Variants of a nanobody against an MmcQ/YjbR family DNA-binding protein

The target was an MmcQ/YjbR family DNA-binding protein: MDGQELQKIARDHTADLPGTDQERRFDPDWELHKVGGKVFMLMTDMPGRPVVILKADPDDATALREQYADITPGYHMNKRHWITVEAGDTVDGNLVKDLVTDSYRLVVGGLPKSKQPVDPQTYHRHA

The starting nanobody, numbered sequentially along its chain, was: AVQLQASGGGFVQPGGSLRLSCAASGFTSSNYLMGWFRQAPGKEREFVSAIQWNGGTTYYADSVKGRFTISRDNSKNTVYLQMNSLRAEDTATYYCAASYFLFSIKPSHYAYWGQGTQVTVSS

Predicted complex (target, then binder):
């Protein structure tokens, strides 16, 4: 999967997640996706490398990096709580969507209950 | 309510095999993760294996790779753990669990737990 396809899949999937907002920044060029004012996904181009940056708990982040060559520590983010998804042969479109949803769920779970657009314990995409 | 029922534990000699089953009911979506954890006396609960109900992606702890196989039967809403080449260190209470996280090895992310089934591997 190439990097532009990777980012398109992640962006399109985020559009289906309740209560999300997009913000673009230009120095450097970053695409931020937020829920309840908190970032759950970042996208940028490392030179020649479009990437998707997502939140995960430290143990899950470690396990993902061990299992997938195309998952690396968070680029410009806390490496214990963030992962970078790169273009390559070990990550497919379904895995990208699942990781985006898990990052969203994790961030929603950290919001005050009055700001949660969904219940993070029971939310699922096909409801 | 979501309910999980684990079964299939028992006593087996080293090198033997067992098959655990976990029947699930009460889910409102098919987009969830089913997994197995185990806990030996005096040890913390540890991840063994998991399967995504949709798509069938599987995950294994390094200690069981090549010996254990996780699978599902959608018609019975049941997950199986085939345990081959069993060793004494596999002795534990095995728990099935479920989560709406689509990847996690962390027990606190699993909201639903079955009762344990004992697996004992000894001469």
């Amino acid at each position: 999967m190439d990097g532009q396809e990777l980012q398109k899949i992640a962006r399109d999937h985020t559009a289906d997640l309740p209560g999300t907002d997009q913000e673009r920044r230009f120095d450097p060029d970053w695409e931020l996706h937020k829920v309840g004012g908190k970032v759950f996904m970042l996208m940028t181009d490392m030179p020649g490398r479009p990437v998707v940056i997502l939140k995960a708990d430290p143990d899950d982040a470690t396990a993902l990096r061990e299992q997938y060559a195309d998952i690396t520590p968070g680029y410009h983010m806390n490496k214990r709580h963030w992962i970078t998804v790169e273009a390559g042969d070990t990550v497919d479109g379904n895995l990208v969507k699942d990781l985006v949803t898990d990052s969203y769920r994790l961030v929603v779970g950290g919001l005050p209950k009055s700001k949660q657009p969904v219940d993070p314990q029971t939310y699922h995409r096909h409801a | 309510a979501v309910q999980l029922q684990a079964s299939g534990g028992g006593f087996v000699q080293p090198g033997g095999s067992l098959r655990l089953s976990c029947a699930a009911s009460g889910f409102t979506s098919s987009n969830y993760l089913m997994g197995w954890f185990r806990q030996a006396p005096g040890k913390e609960r540890e991840f063994v294996s998991a399967i995504q109900w949709n798509g069938g992606t599987t995950y294994y702890a390094d200690s069981v790779k090549g010996r254990f196989t996780i699978s599902r039967d959608n018609s019975k809403n049941t997950v199986y753990l085939q345990m081959n080449s069993l060793r004494a260190e596999d002795t534990a209470t095995y728990y099935c669990a479920a989560s709406y996280f689509l990847f996690s090895i962390k027990p606190s992310h699993y909201a639903y737990w079955g009762q344990g089934t004992q697996v004992t591997v000894s001469s």

Every structure, gain, loss and tie described here was estimated by computation rather than measured.

Round 1 combined S104Y and H109Y in the binder's CDR3 loop. Ser104 had formed a hydrogen bond to target Asp60, while His109 had rested against target Asp57 and hydrogen-bonded to it. The variant scored far below the starting design, which remained the current lead. No reliable binding arrangement was predicted. Two tyrosines may have been too bulky beside these aspartates, although the pair could not show which mutation mattered more.

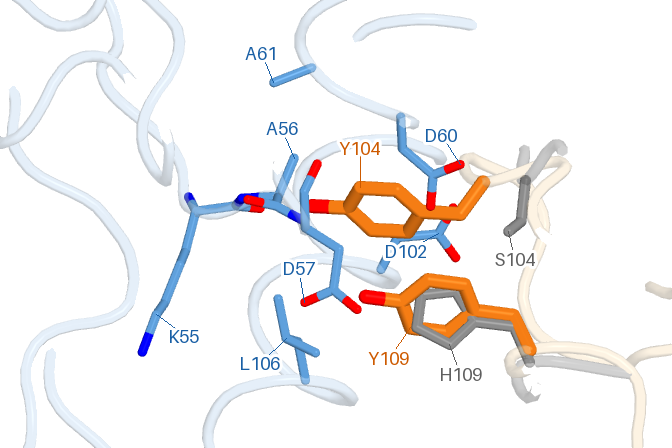
S104Y and H109Y laid onto the earlier design's pose near target Asp57 and Asp60, with old side chains gray, new ones orange and target residues blue. In every panel, a dashed line is a polar contact in that particular model; the text counts only contacts that most of the models share.

Round 2 made the CDR3 mutation I105L, at a residue whose backbone hydrogen-bonded to target Asp60. This design scored above the current lead and replaced it. Leu105 kept the bond, and the backbone of binder Ser108 gained one to target Gln121, while binder Ser29 and Phe103 lost their packing against target His124 and Asp60, respectively. Leucine branches farther from the backbone than isoleucine, which may have let the loop settle more comfortably.

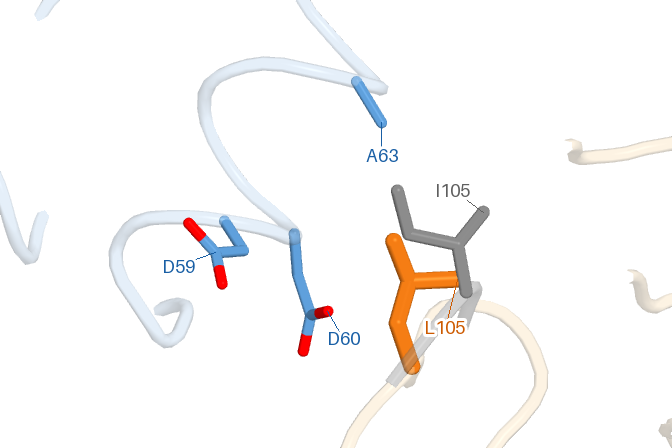
I105L beside target Asp59, Asp60 and Ala63.

In round 3, Y59F removed the hydroxyl from a CDR2 tyrosine that lay against target Ala63 in the current lead. The result scored above that design, and Phe59 was carried forward with Leu105. The new ring had no stable target contact, but the backbone of binder Thr58 gained a hydrogen bond to target Gln67. Binder Asp62 also came near the like-charged target Glu66. Any benefit was probably indirect, perhaps a small repositioning of CDR2.

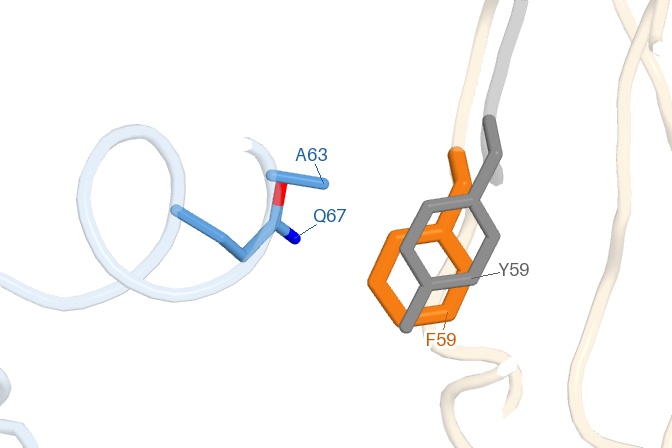
Y59F near target Ala63 and Gln67.

Round 4 introduced A111P in CDR3, where the alanine had only grazed target Gln121. The variant scored about level with the current lead and was set aside. Pro111 packed against that glutamine, while binder Phe103 stopped packing against target Asp102. The gain and loss may have offset each other.

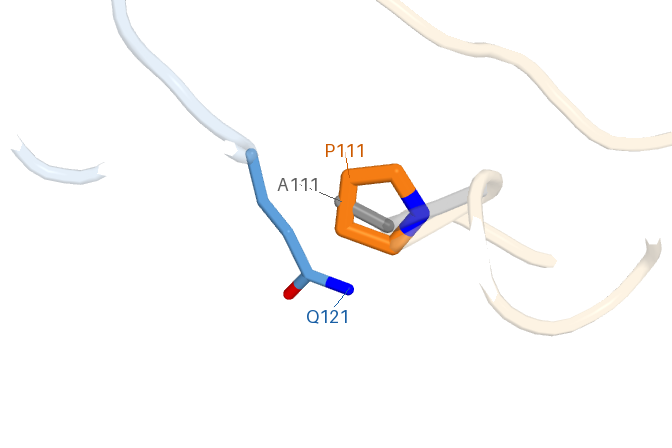
A111P next to target Gln121.

Round 5 paired Y100H with Y110Q in CDR3. Tyr100 had lain against target Thr122 and His124, with a backbone hydrogen bond to target Arg105, whereas Tyr110 had no lasting partner on the target. Together the mutations scored far below the current lead. The complex could not be modelled with confidence. The smaller ring at position 100 may have packed less well, or Tyr110 may have supported the loop's shape.

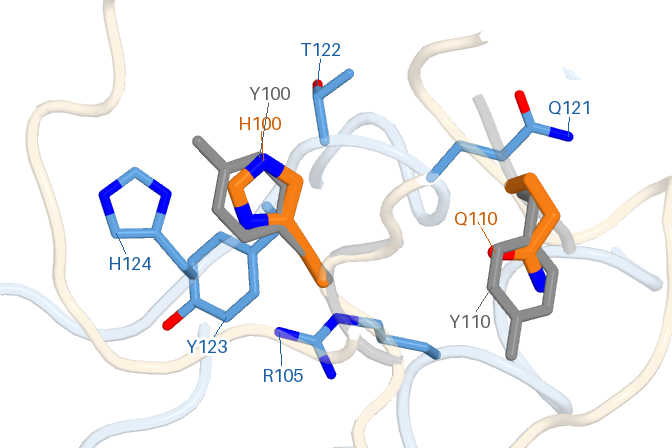
Y100H and Y110Q with target Arg105, Thr122 and His124.

In round 6, T58Q in CDR2 accompanied L102I in CDR3. The backbone of binder Thr58 had bonded to target Gln67, and binder Leu102 had packed against target Asp98 while making a backbone hydrogen bond to target Asp102. This pair scored on a par with the current lead and was not kept. Ile102 preserved both contacts and reached target Leu95, but Gln58 only brushed target Gln67. Elsewhere, gains included binder Thr57 and Phe59 packing against that glutamine, and losses included the salt bridge from binder Lys65 to target Glu66. The interface seemed to have traded contacts without net benefit.

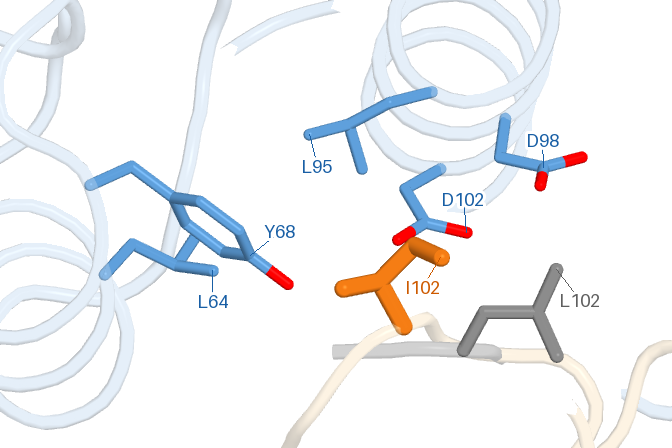
L102I among target Leu95, Asp98 and Asp102.

Round 7 tested Y100Q alone, replacing the binder ring that rested on target Thr122 and His124. It scored far below the current lead. Gln100 still touched both residues, kept the backbone bond to target Arg105 and even added a hydrogen bond to target His124. However, binder Asn31, Thr58 and Lys65 lost their polar links to the target. A flexible amide was probably a poor substitute for a broad aromatic face, even with the same neighbors.

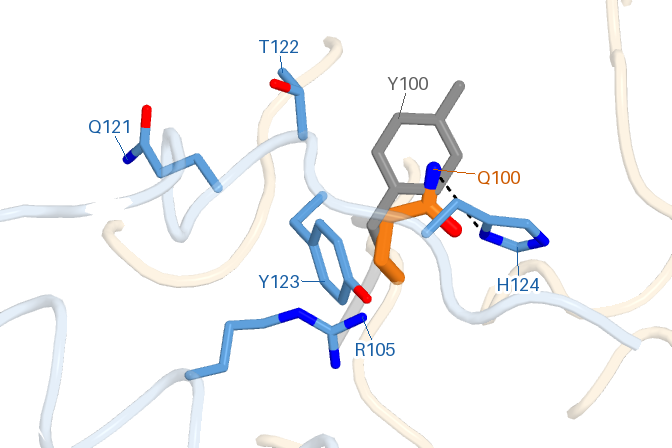
Y100Q beside target Arg105, Thr122 and His124.

Round 8 brought together F101D and H109T in CDR3. Phe101 had packed against Asp102, Arg105 and Leu106 on a target helix, and His109 made only light contact with target Asp57, Leu106 and Gln121. The double mutant scored far below the current lead, and no dependable pose emerged. Aspartate would remove a large nonpolar surface and put negative charge near target Asp102, a plausible penalty, although H109T could also have contributed.

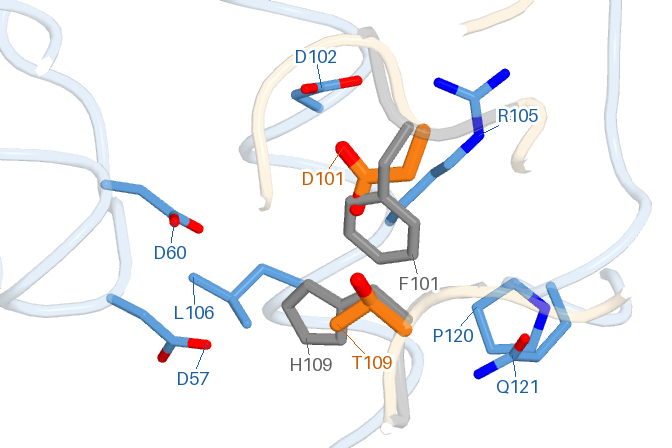
F101D and H109T laid onto the earlier design's pose near target Asp57, Asp102, Arg105 and Leu106.

The mutations of round 9 were F101L and S104H. Binder Phe101 lay on the target helix as before, and binder Ser104 sat just within reach of target Asp60 and Asp102. This combination scored far below the current lead. Its placement on the target was too uncertain to assign contacts. Leucine may have covered less of the helix, histidine may have crowded the serine's site, or both.

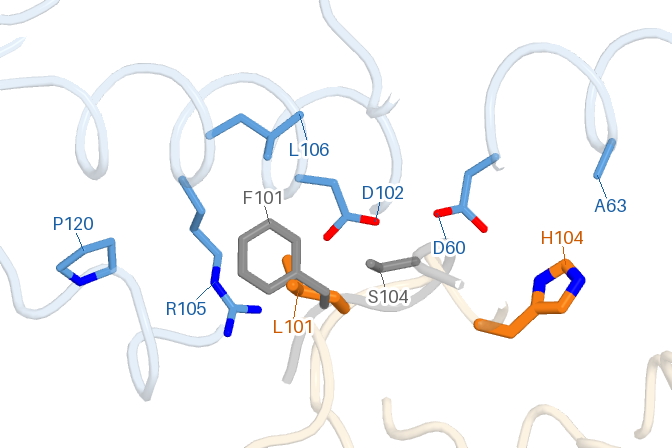
F101L and S104H with target Asp60, Asp102, Arg105 and Leu106.

Round 10 used T57S to remove a methyl group from a CDR2 residue that lightly touched target Gln67 and Tyr68. The variant scored below the current lead. Ser57 made the same faint contacts, binder Phe59 gained packing against target Gln67, and binder Phe103 lost its packing against target Asp102. These changes did not clearly explain the decline.

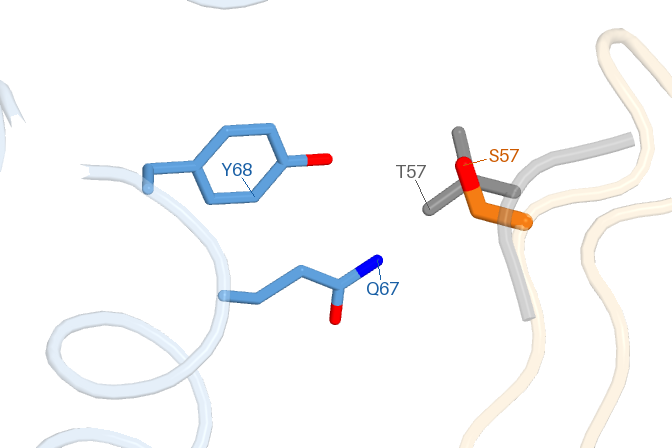
T57S near target Gln67 and Tyr68.

In round 11, S104R was made alone, at the small CDR3 residue bordering target Asp60 and Asp102. It scored far below the current lead and yielded no trustworthy model of the complex. A positive charge might seem suited to two aspartates, but arginine also needs room. Together with the tyrosine and histidine variants, this suggested that small size mattered more than complementary charge at position 104.

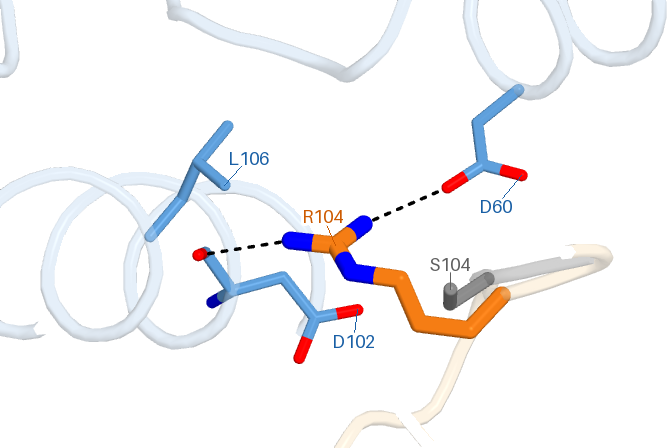
S104R beside target Asp60, Asp102 and Leu106.

Round 12 returned to binder position 105 with L105V, where the leucine's backbone hydrogen-bonded to target Asp60. The valine design scored far below the current lead. It retained the bond and added packing against target Asp59, while binder Phe103 exchanged packing on target Asp102 for target Tyr68. The contacts alone offered little explanation. Valine, like the original isoleucine, branches at its beta carbon, so the loop may have preferred a residue that left its backbone freer.

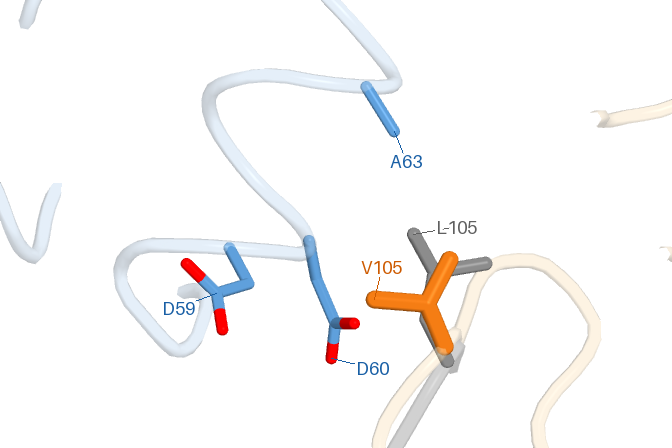
L105V with target Asp59, Asp60 and Ala63.

Round 13 examined F103H in CDR3. The phenylalanine had nestled among target Leu64, Leu95, Asp98, Leu99 and Asp102, with a backbone hydrogen bond to the last of these. With histidine there, the design scored far below the current lead. His103 kept most of the contacts and added a hydrogen bond to target Asp98, which also exchanged binder Asn31 for Gln52 as a partner. The new bonds probably could not repay the cost of burying a polar ring among leucines.

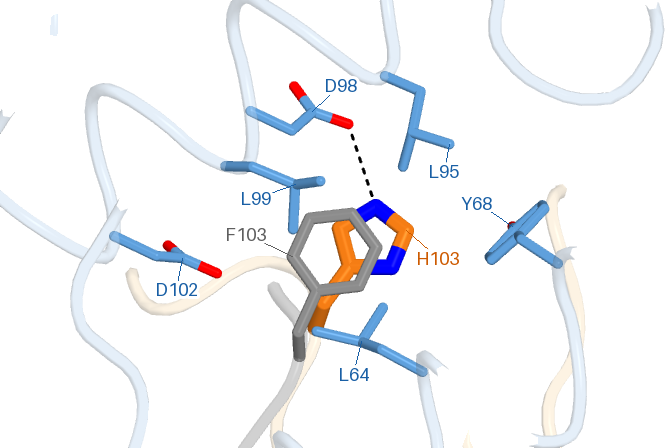
F103H among target Leu64, Leu95, Asp98 and Leu99.

Round 14 changed adjacent CDR3 residues through S108Q and H109L. Ser108 had bonded through its backbone to target Gln121, and His109 had skimmed target Asp57, Leu106 and Gln121. The pair scored far below the current lead. Gln108 kept the backbone bond, Leu109 made only marginal contact with target Asp60, and the salt bridge between binder Lys65 and target Glu66 disappeared. Leucine may have suited the acidic surroundings poorly, but its effect was not separated from that of the glutamine.

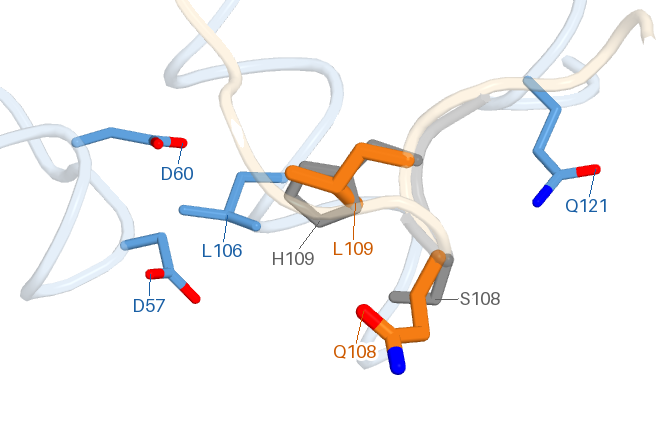
S108Q and H109L near target Asp57, Asp60 and Gln121.

In round 15, Y100E put an acidic side chain in place of the binder tyrosine lying against target Thr122 and His124. The variant scored far below the current lead. Glu100 retained the tyrosine's partners and added both a salt bridge to target Arg105 and a hydrogen bond to target His124. As with glutamine, binder Thr58 and Lys65 lost their links to target Gln67 and Glu66. Extra polar interactions again appeared unable to replace the tyrosine ring.

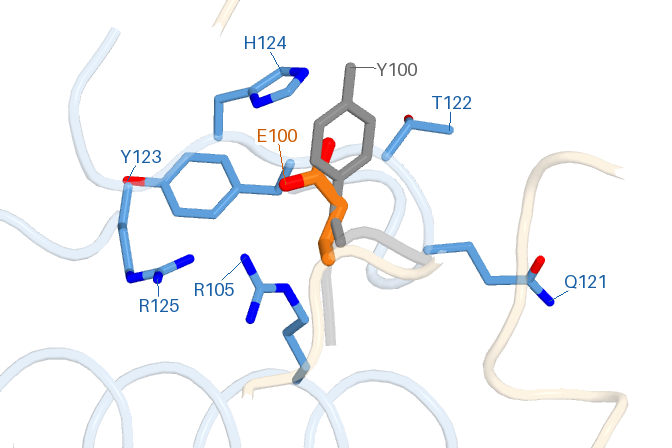
Y100E beside target Arg105, Thr122 and His124.

Round 16 combined Q52N in CDR2 with A111P in CDR3. Gln52 had no persistent target contact, and Ala111 only just reached target Gln121. The variant scored above the current lead and took its place. Pro111 packed against target Gln121, and Asn52 lightly touched target Tyr68. Binder Trp53 now packed against target Asp98 and hydrogen-bonded to it, and binder Thr57 settled on target Gln67, although binder Asn31, Lys65 and Phe103 each gave up a contact. Since A111P alone had been neutral, the shorter side chain at position 52 probably made the difference, by itself or with the proline, perhaps by letting Trp53 approach the target.

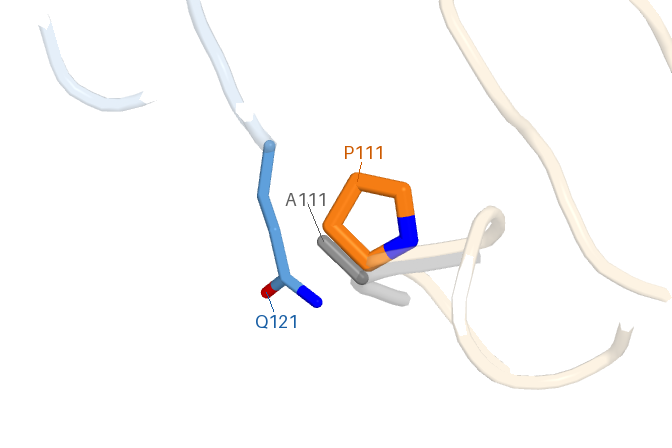
A111P alongside target Gln121.

The best design overall carried Q52N, Y59F, I105L and A111P. It scored far above the starting nanobody, and its interface was predicted with confidence. Its sequence was: AVQLQASGGGFVQPGGSLRLSCAASGFTSSNYLMGWFRQAPGKEREFVSAINWNGGTTFYADSVKGRFTISRDNSKNTVYLQMNSLRAEDTATYYCAASYFLFSLKPSHYPYWGQGTQVTVSS

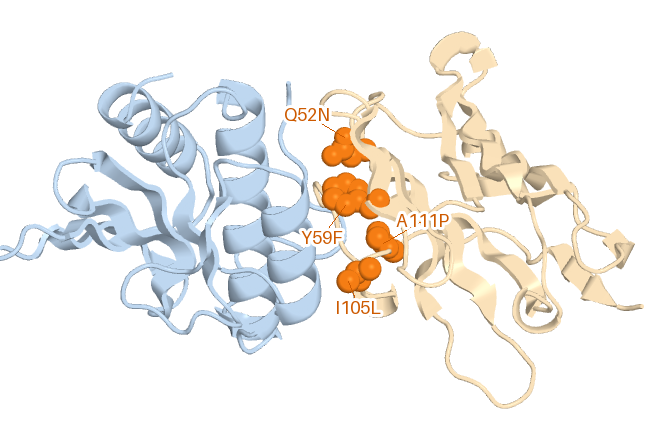
The whole final complex, with the target pale blue, the binder pale orange and side chains that differ from the start as orange spheres.

The predictions favored an interface carried mainly by CDR3, with large aromatic side chains at binder positions 100, 101 and 103. Tyr100 covered target Thr122 and His124, and Phe101 lay across target Asp102, Arg105 and Leu106. In the final model, binder Leu102 met target Leu95 and Leu99, while binder Phe103 rested on target Ala63. Near target Asp60, the preferred binder residues were a small serine at 104 and leucine at 105, and binder Lys106 and His109 supplied a salt bridge and a hydrogen bond to target Asp57. CDR2 added support, with Trp53 and Asn54 bonding to target Asp98, and Thr57 and Phe59 packing against target Gln67.

On the binder, the predictions disfavored smaller polar replacements at 100 and 103, bulk at 104, beta branching at 105 and serine at 57. Changes at 101 and 109 also fared poorly, though they were tested only in pairs. Keeping aromatic surface and a close steric fit was favored over adding a hydrogen bond or salt bridge at their expense.